# Fitting a nanobody to a BlaI/MecI/CopY family regulator

How can a binder grip a surface where opposite charges sit beside small hydrophobic patches? This site on a bacterial BlaI/MecI/CopY family transcriptional regulator posed that problem across a helical face, a loop and a strand. Every structure and binding outcome here was predicted by computer, not measured.

Target sequence: MTFRIRPGKTGVALRLHDLEAEIMDVVWSRKLRRFAVSDVLAVLEKRREVAYTTVMTTVARLHDKGLLSRERDGKRYLYSACGDREEFLQSTAREVFESLGAPAGRESLALLVETVSSADTSTLDELEQLIQLRRKELGS

Starting nanobody: EVKLVESGGGLVQPGGSLRLSCAASGSNIRFALMGWYRQTPGKQRDLVADITSSGGADYGDSVKGRFTISRDNTKNTVYLQMNSLKPEDTAVYYCYGFTEEMRKYWGQGTQVTVSS

Predicted starting complex, target first:
Amino acid sequence: MTFRIRPGKTGVALRLHDLEAEIMDVVWSRKLRRFAVSDVLAVLEKRREVAYTTVMTTVARLHDKGLLSRERDGKRYLYSACGDREEFLQSTAREVFESLGAPAGRESLALLVETVSSADTSTLDELEQLIQLRRKELGS
Amino acid sequence: EVKLVESGGGLVQPGGSLRLSCAASGSNIRFALMGWYRQTPGKQRDLVADITSSGGADYGDSVKGRFTISRDNTKNTVYLQMNSLKPEDTAVYYCYGFTEEMRKYWGQGTQVTVSS
Repeated sequence: MTFRIRPGKTGVALRLHDLEAEIMDVVWSRKLRRFAVSDVLAVLEKRREVAYTTVMTTVARLHDKGLLSRERDGKRYLYSACGDREEFLQSTAREVFESLGAPAGRESLALLVETVSSADTSTLDELEQLIQLRRKELGS
Repeated sequence: EVKLVESGGGLVQPGGSLRLSCAASGSNIRFALMGWYRQTPGKQRDLVADITSSGGADYGDSVKGRFTISRDNTKNTVYLQMNSLKPEDTAVYYCYGFTEEMRKYWGQGTQVTVSS
């Protein structure tokens, strides 16, 4: 899987350009399985005109990025998502944290803790529990 | 070319149920997005539900949880099961199709009236 983090973007847009993100939103929200390019095109055409070849090229690119798997169905491909939206966002979060590099300084860790707890202080309790579990896993 | 014919509309009391059918004739419908729109006088057609060829369904907010769209590709037919009907569901319901050839098709419409 090859992609770059896009500065100034959030969520899915951190790794996906506009049409790629729109297509994956359709795939995840409609829970498409073994779908053709035409299935995605039909949903997008409800919102705006989009060329078949543009959607086809973008779906192929999403496959090359590892977000879609495919199988041959005669003269065409059928696609499936390799994971759901939450799994993709979790994978993206892991790559962002890994891109901070080793060693992660105290300042970076403090920012992480502040960021994850900013909306709900009960997250600190959950984080502490996860830390204790991880210590047991490593310290045995 | 695809031709869409709706059936199953009519008059029903509030809280009742109806099942709309849309029979398609012509070719290539099995790979089409199929759906239902409804229209009240003076307003634009609103999405009720649609379903992709792979079975992915979407619903308008006002009908989610009460209506179910399904398709039977062997019969070339799309269904709309409408439960817990309300007076505000009164409208002309149109079958809609969007094919692989990027062609849009509409049925003639069937009237659904929910009234005591």

Numbering runs sequentially along each chain, not by an antibody scheme. Each design edited the best nanobody so far, called the working design, and was compared with it.

## Design 1: p.Ser53His

The binder's Ser53, in CDR2, hydrogen-bonded to target Asp39 through both backbone and side chain. With histidine there, the nanobody ranked far higher and became the working design.

His53 kept only the backbone bond, while binder Asp58 gained a salt bridge to target Arg30. The loop may have settled more favorably, though the contacts hardly explained so large a gain.

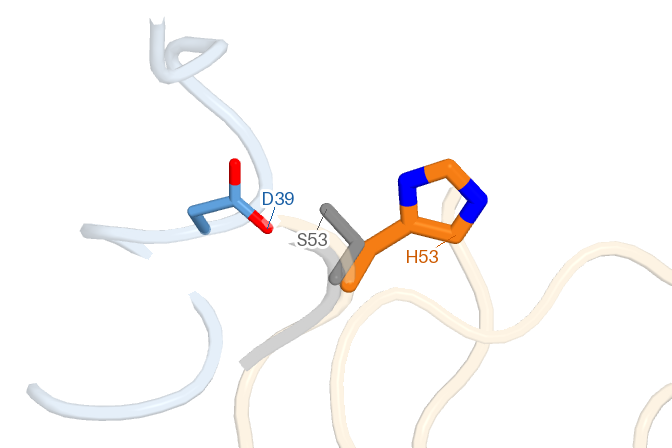
Edit p.Ser53His beside target Asp39, with the old side chain gray, the new one orange and target residues blue. Here and below, any dashes link polar atoms that lie close in one sampled model; the description keeps to bonds found in a majority of the models.

## Design 2: p.Leu33Ile and p.Ser54Tyr

Leu33 in CDR1 rested against target Ala42, and Ser54 in CDR2 against target Phe35. Predicted binding was essentially unchanged, and neither edit was kept.

Ile33 still met Ala42. Tyr54 spread over target Lys31, Leu32, Arg33 and Phe35, hydrogen-bonding to Asp39 and the backbone of Arg33 and Arg34. Losses may have offset these and other gains: binder Thr52 left Asp39, and the Asp58 salt bridge broke.

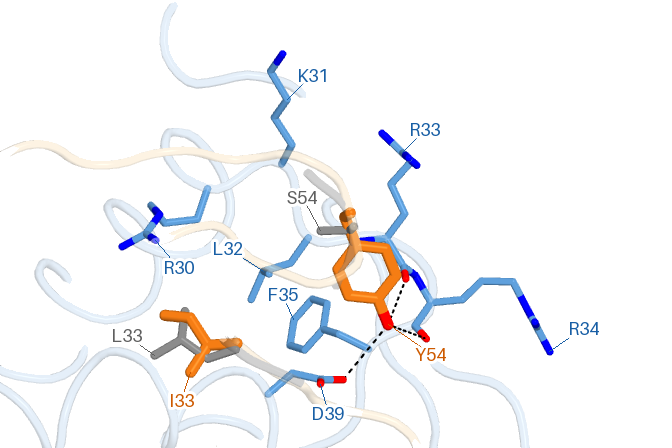
Edits p.Leu33Ile and p.Ser54Tyr near target Arg30 through Phe35 and Asp39, with the old binder overlaid on the new pose.

## Design 3: p.His53Ser and p.Met102Pro

His53 bonded to target Asp39 through its backbone, while Met102 in CDR3 lay against target Leu41 and Tyr52. This pair was predicted to bind far worse and was dropped.

Ser53 regained its side-chain bond, but Pro102 made no lasting contact, and binder Ser54 traded target Phe35 for a bond to Arg33's backbone. Undoing the first edit could alone explain the fall, leaving proline's share uncertain.

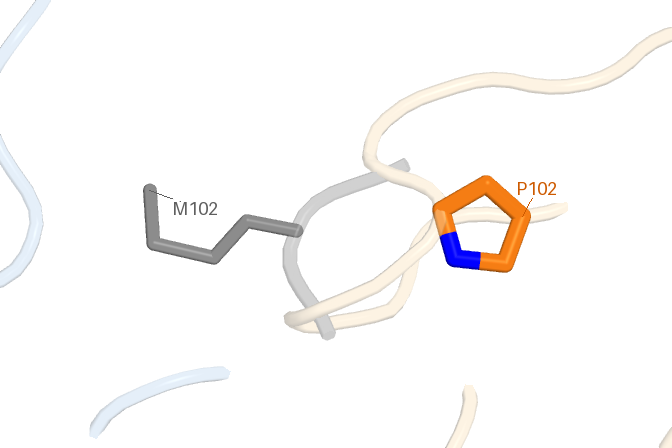
Edit p.Met102Pro, with the old binder overlaid on the new pose and no target residue near enough to draw.

## Design 4: p.Arg30Ser and p.Leu33Arg

In CDR1, the binder's Arg30 sat near the like-charged target Arg76, and Leu33 touched target Ala42. The result was a much poorer predicted binder and was discarded.

No reliable binding arrangement emerged. Any relief from charge repulsion may have been outweighed by forcing arginine onto a hydrophobic patch.

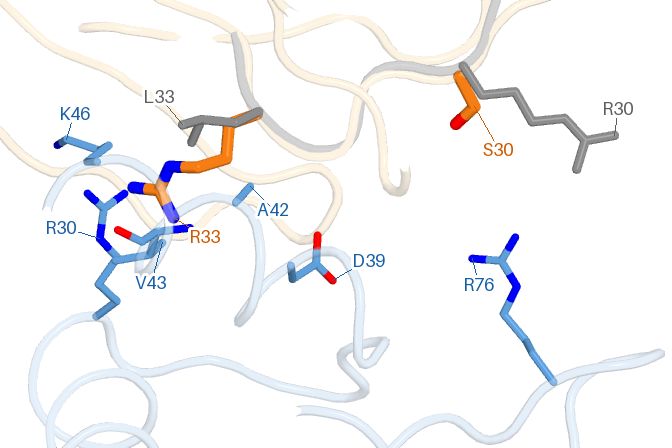
Edits p.Arg30Ser and p.Leu33Arg, overlaid on the earlier pose near target Ala42, Lys46 and Arg76.

## Design 5: p.Ala32Val and p.Thr52Tyr

Ala32 in CDR1 touched target Ser38, and Thr52 in CDR2 nestled against target Leu32 and Asp39. The design ranked far lower and was set aside.

Its placement on the target was uncertain. Both edits added bulk, so either could have crowded the interface.

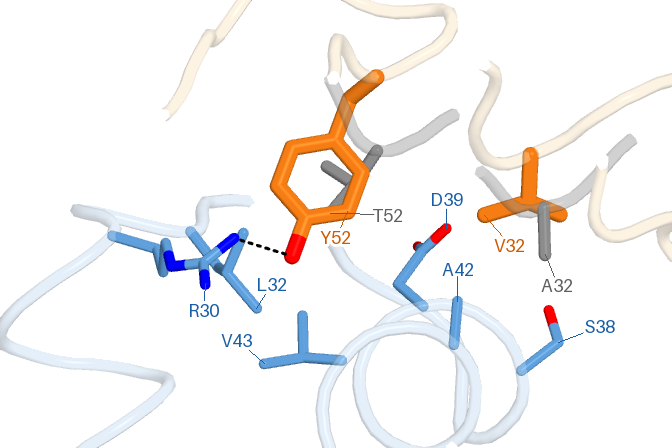
Edits p.Ala32Val and p.Thr52Tyr near target Leu32, Ser38 and Asp39.

## Design 6: p.Asp50Tyr and p.Ala57Gly

In CDR2, Asp50 formed salt bridges with target Arg30 and Lys46, while Ala57 only grazed that arginine. These edits were predicted to weaken binding greatly and were rejected.

The complex could not be modelled reliably. Tyrosine removed the charge pairing with two basic residues, and glycine may also have loosened the loop.

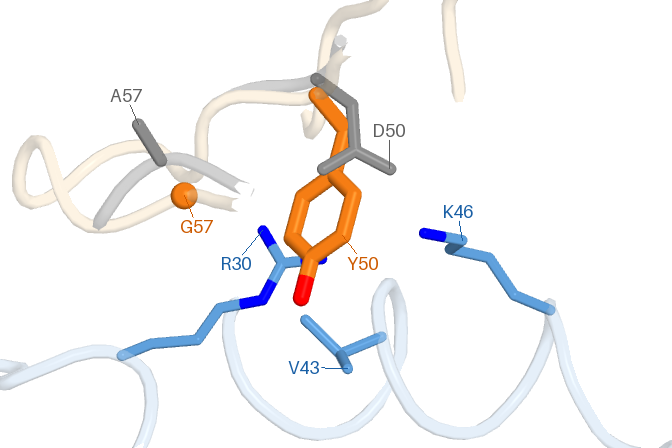
Edits p.Asp50Tyr and p.Ala57Gly, overlaid on the earlier pose near target Arg30, Val43 and Lys46.

## Design 7: p.Asp50Arg and p.Thr52Ile

Asp50 bridged target Arg30 and Lys46, and Thr52 contacted target Leu32 and Asp39. Predicted binding was much worse, so the working design stood.

No dependable pose was found. A positive charge facing two others probably caused repulsion, though the larger isoleucine may have contributed.

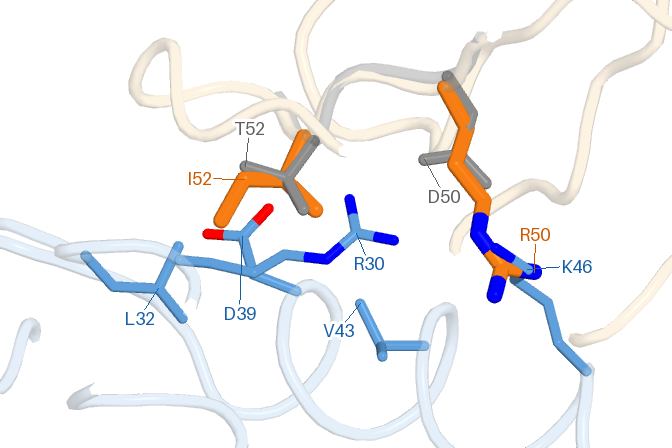
Edits p.Asp50Arg and p.Thr52Ile, overlaid on the earlier pose near target Arg30, Leu32, Asp39 and Lys46.

## Design 8: p.Asp50Gln

This edit replaced the aspartate pairing with target Arg30 and Lys46 by a neutral, longer polar residue. The design ranked far lower and was not kept.

This change alone left the pose unresolved. Glutamine can hydrogen-bond, so polarity apparently could not replace aspartate's charge and compact shape.

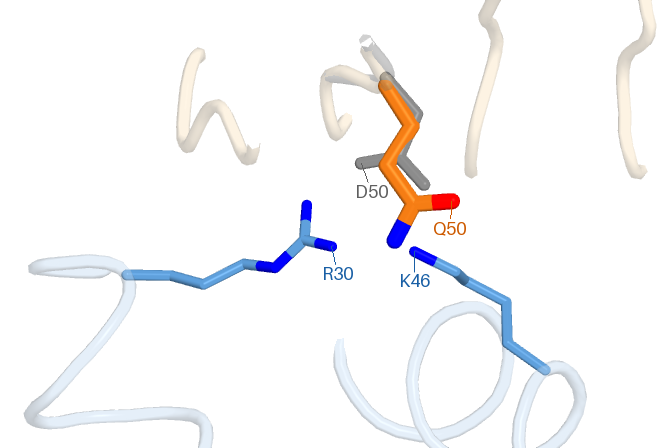
Edit p.Asp50Gln, overlaid on the earlier pose beside target Arg30 and Lys46.

## Design 9: p.Leu33His and p.Ser54Arg

Leu33 lay on target Ala42, and Ser54 on target Phe35. Together the edits gave a far poorer predicted binder, and both were abandoned.

Its contacts could not be assigned. Histidine may have suited the hydrophobic patch badly, or arginine may have been repelled by target Arg33 and Arg34.

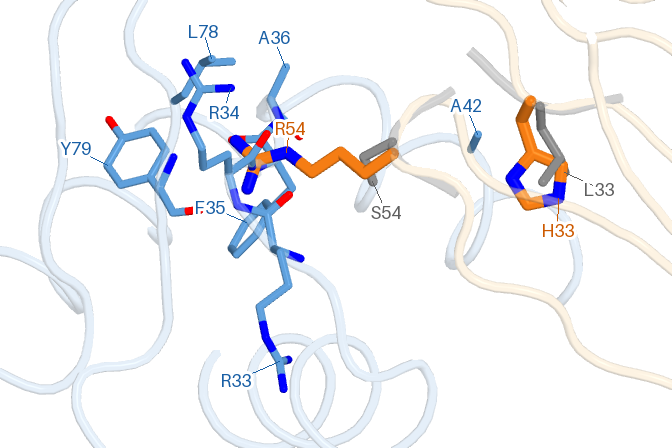
Edits p.Leu33His and p.Ser54Arg, overlaid on the earlier pose near target Arg33, Arg34, Phe35 and Ala42.

## Design 10: p.Asp50Leu and p.Phe98Val

Asp50 held its two salt bridges, while Phe98 in CDR3 covered target Ala42 and Glu45. The nanobody was predicted to bind much worse, and neither edit survived.

No convincing pose remained. Leucine could not pair with the target's positive charges, which plausibly sufficed and obscured valine's effect.

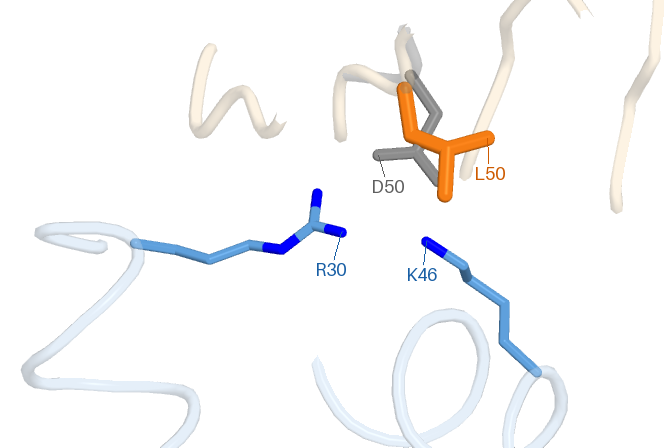
Edit p.Asp50Leu, overlaid on the earlier pose beside target Arg30 and Lys46.

## Design 11: p.Thr99Ser and p.Lys104Arg

In CDR3, Thr99 had no persistent target contact, and Lys104 just brushed target Glu45. This better predicted binder became the working design.

Arg104 formed a salt bridge with Glu45, while Ser99 stayed out of contact. The bridge may have helped, but so might an effect of serine on loop shape.

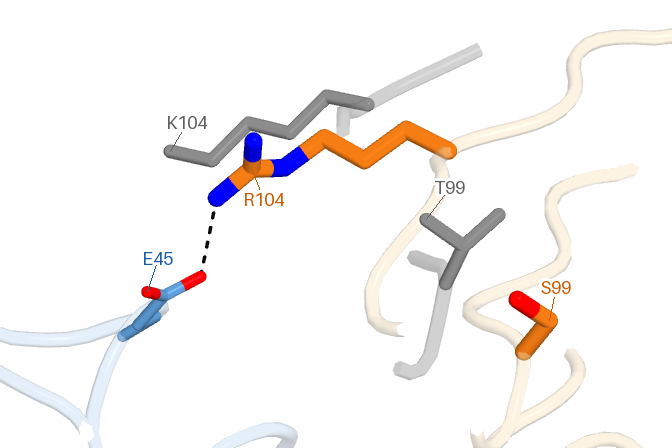
Edits p.Thr99Ser and p.Lys104Arg near target Glu45.

## Design 12: p.Ala32Thr

In the updated working design, Ala32 leaned on target Asp39. Threonine was predicted to weaken binding, so alanine stayed.

Thr32 touched both target Ser38 and Asp39. Despite the extra contact, its branched side chain probably fitted less comfortably against the helix.

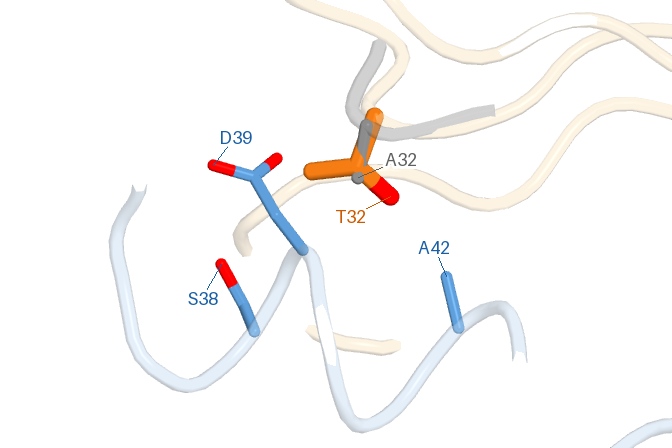
Edit p.Ala32Thr beside target Ser38, Asp39 and Ala42.

## Design 13: p.Asp50Glu and p.Asp58Asn

Asp50 paired with target Arg30 and Lys46, which Asp58 in CDR2 now touched only lightly. The design ranked far lower and went no further.

Its pose was unreliable even with an acid at position 50. Glutamate's extra length may have spoiled the geometry, or the charge lost at 58 may have mattered.

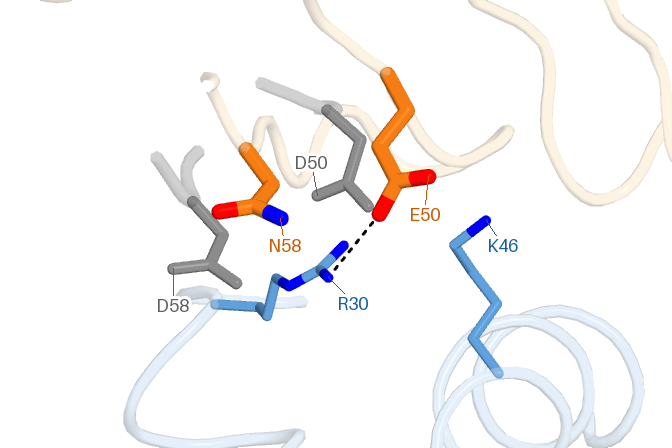
Edits p.Asp50Glu and p.Asp58Asn beside target Arg30 and Lys46.

## Design 14: p.Phe98Ile and p.Arg104Lys

Phe98 rested on target Ala42 and Glu45, and Arg104 made a salt bridge to that glutamate. The pair was predicted to strengthen binding and entered the working design.

Ile98 kept the Ala42 contact, Lys104 hydrogen-bonded to Glu45's backbone, and binder Met102 gained contacts with both target residues. The smaller isoleucine may have made room for methionine, though neither edit was tested alone. The salt bridge was apparently dispensable.

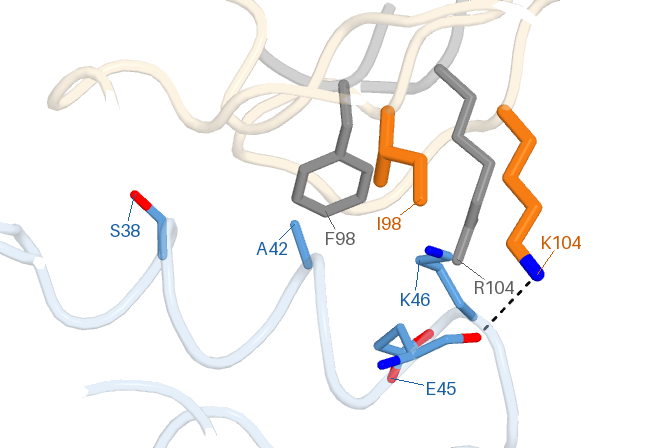
Edits p.Phe98Ile and p.Arg104Lys near target Ser38, Ala42, Glu45 and Lys46.

## Design 15: p.Thr52Phe

Thr52 still sat against target Leu32 and Asp39. Phenylalanine made a much poorer predicted binder and was not adopted.

The nanobody had no trustworthy pose. Tyrosine and isoleucine had fared similarly in paired edits, suggesting limited room here, although tyrosine's own hydroxyl and threonine's differ too much in reach to rule out a polar role.

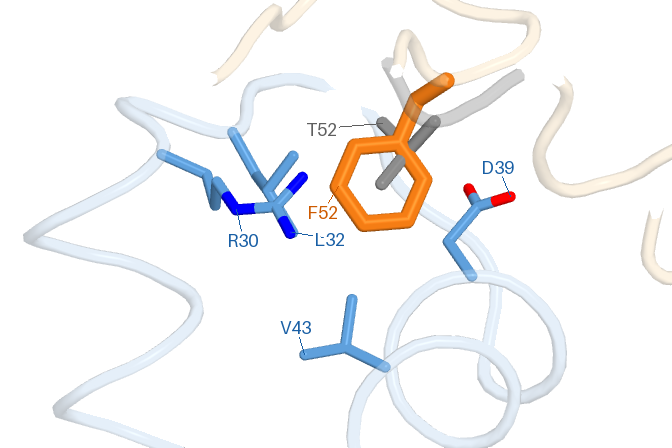
Edit p.Thr52Phe near target Arg30, Leu32, Asp39 and Val43.

## What this target wanted from a binder

Design 14 was the best overall, ranking far above the start with a confidently modelled interface. It carried p.Ser53His, p.Phe98Ile and p.Thr99Ser.

Final nanobody: EVKLVESGGGLVQPGGSLRLSCAASGSNIRFALMGWYRQTPGKQRDLVADITHSGGADYGDSVKGRFTISRDNTKNTVYLQMNSLKPEDTAVYYCYGISEEMRKYWGQGTQVTVSS

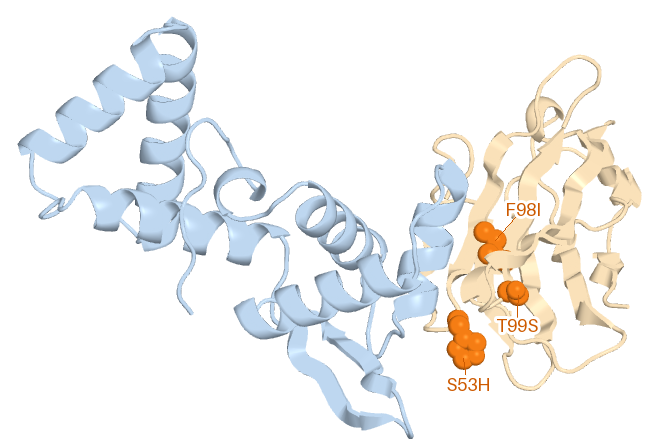
The final complex, with the target pale blue, the binder pale orange and side chains differing from the start as orange spheres.

The predictions favored short acids facing the target's basic pair: binder Asp50 bridging Arg30 and Lys46, supported by Asp58. They favored compact residues near target Ser38 and Asp39, namely binder Ala32 and Thr52, with Ser54 supplying hydrogen bonds. Histidine was preferred to serine at 53, perhaps indirectly, since it had no clear contact in the final model.

Around target Ala42, the predictions favored flexible or branched hydrophobic side chains, with binder Leu33, Ile98 and Met102 covering the helix and Lys104 reaching Glu45's backbone. They argued against replacing Asp50, enlarging positions 32 or 52 and, less certainly, putting polar or charged groups at 33. More contacts alone did not make a better predicted binder.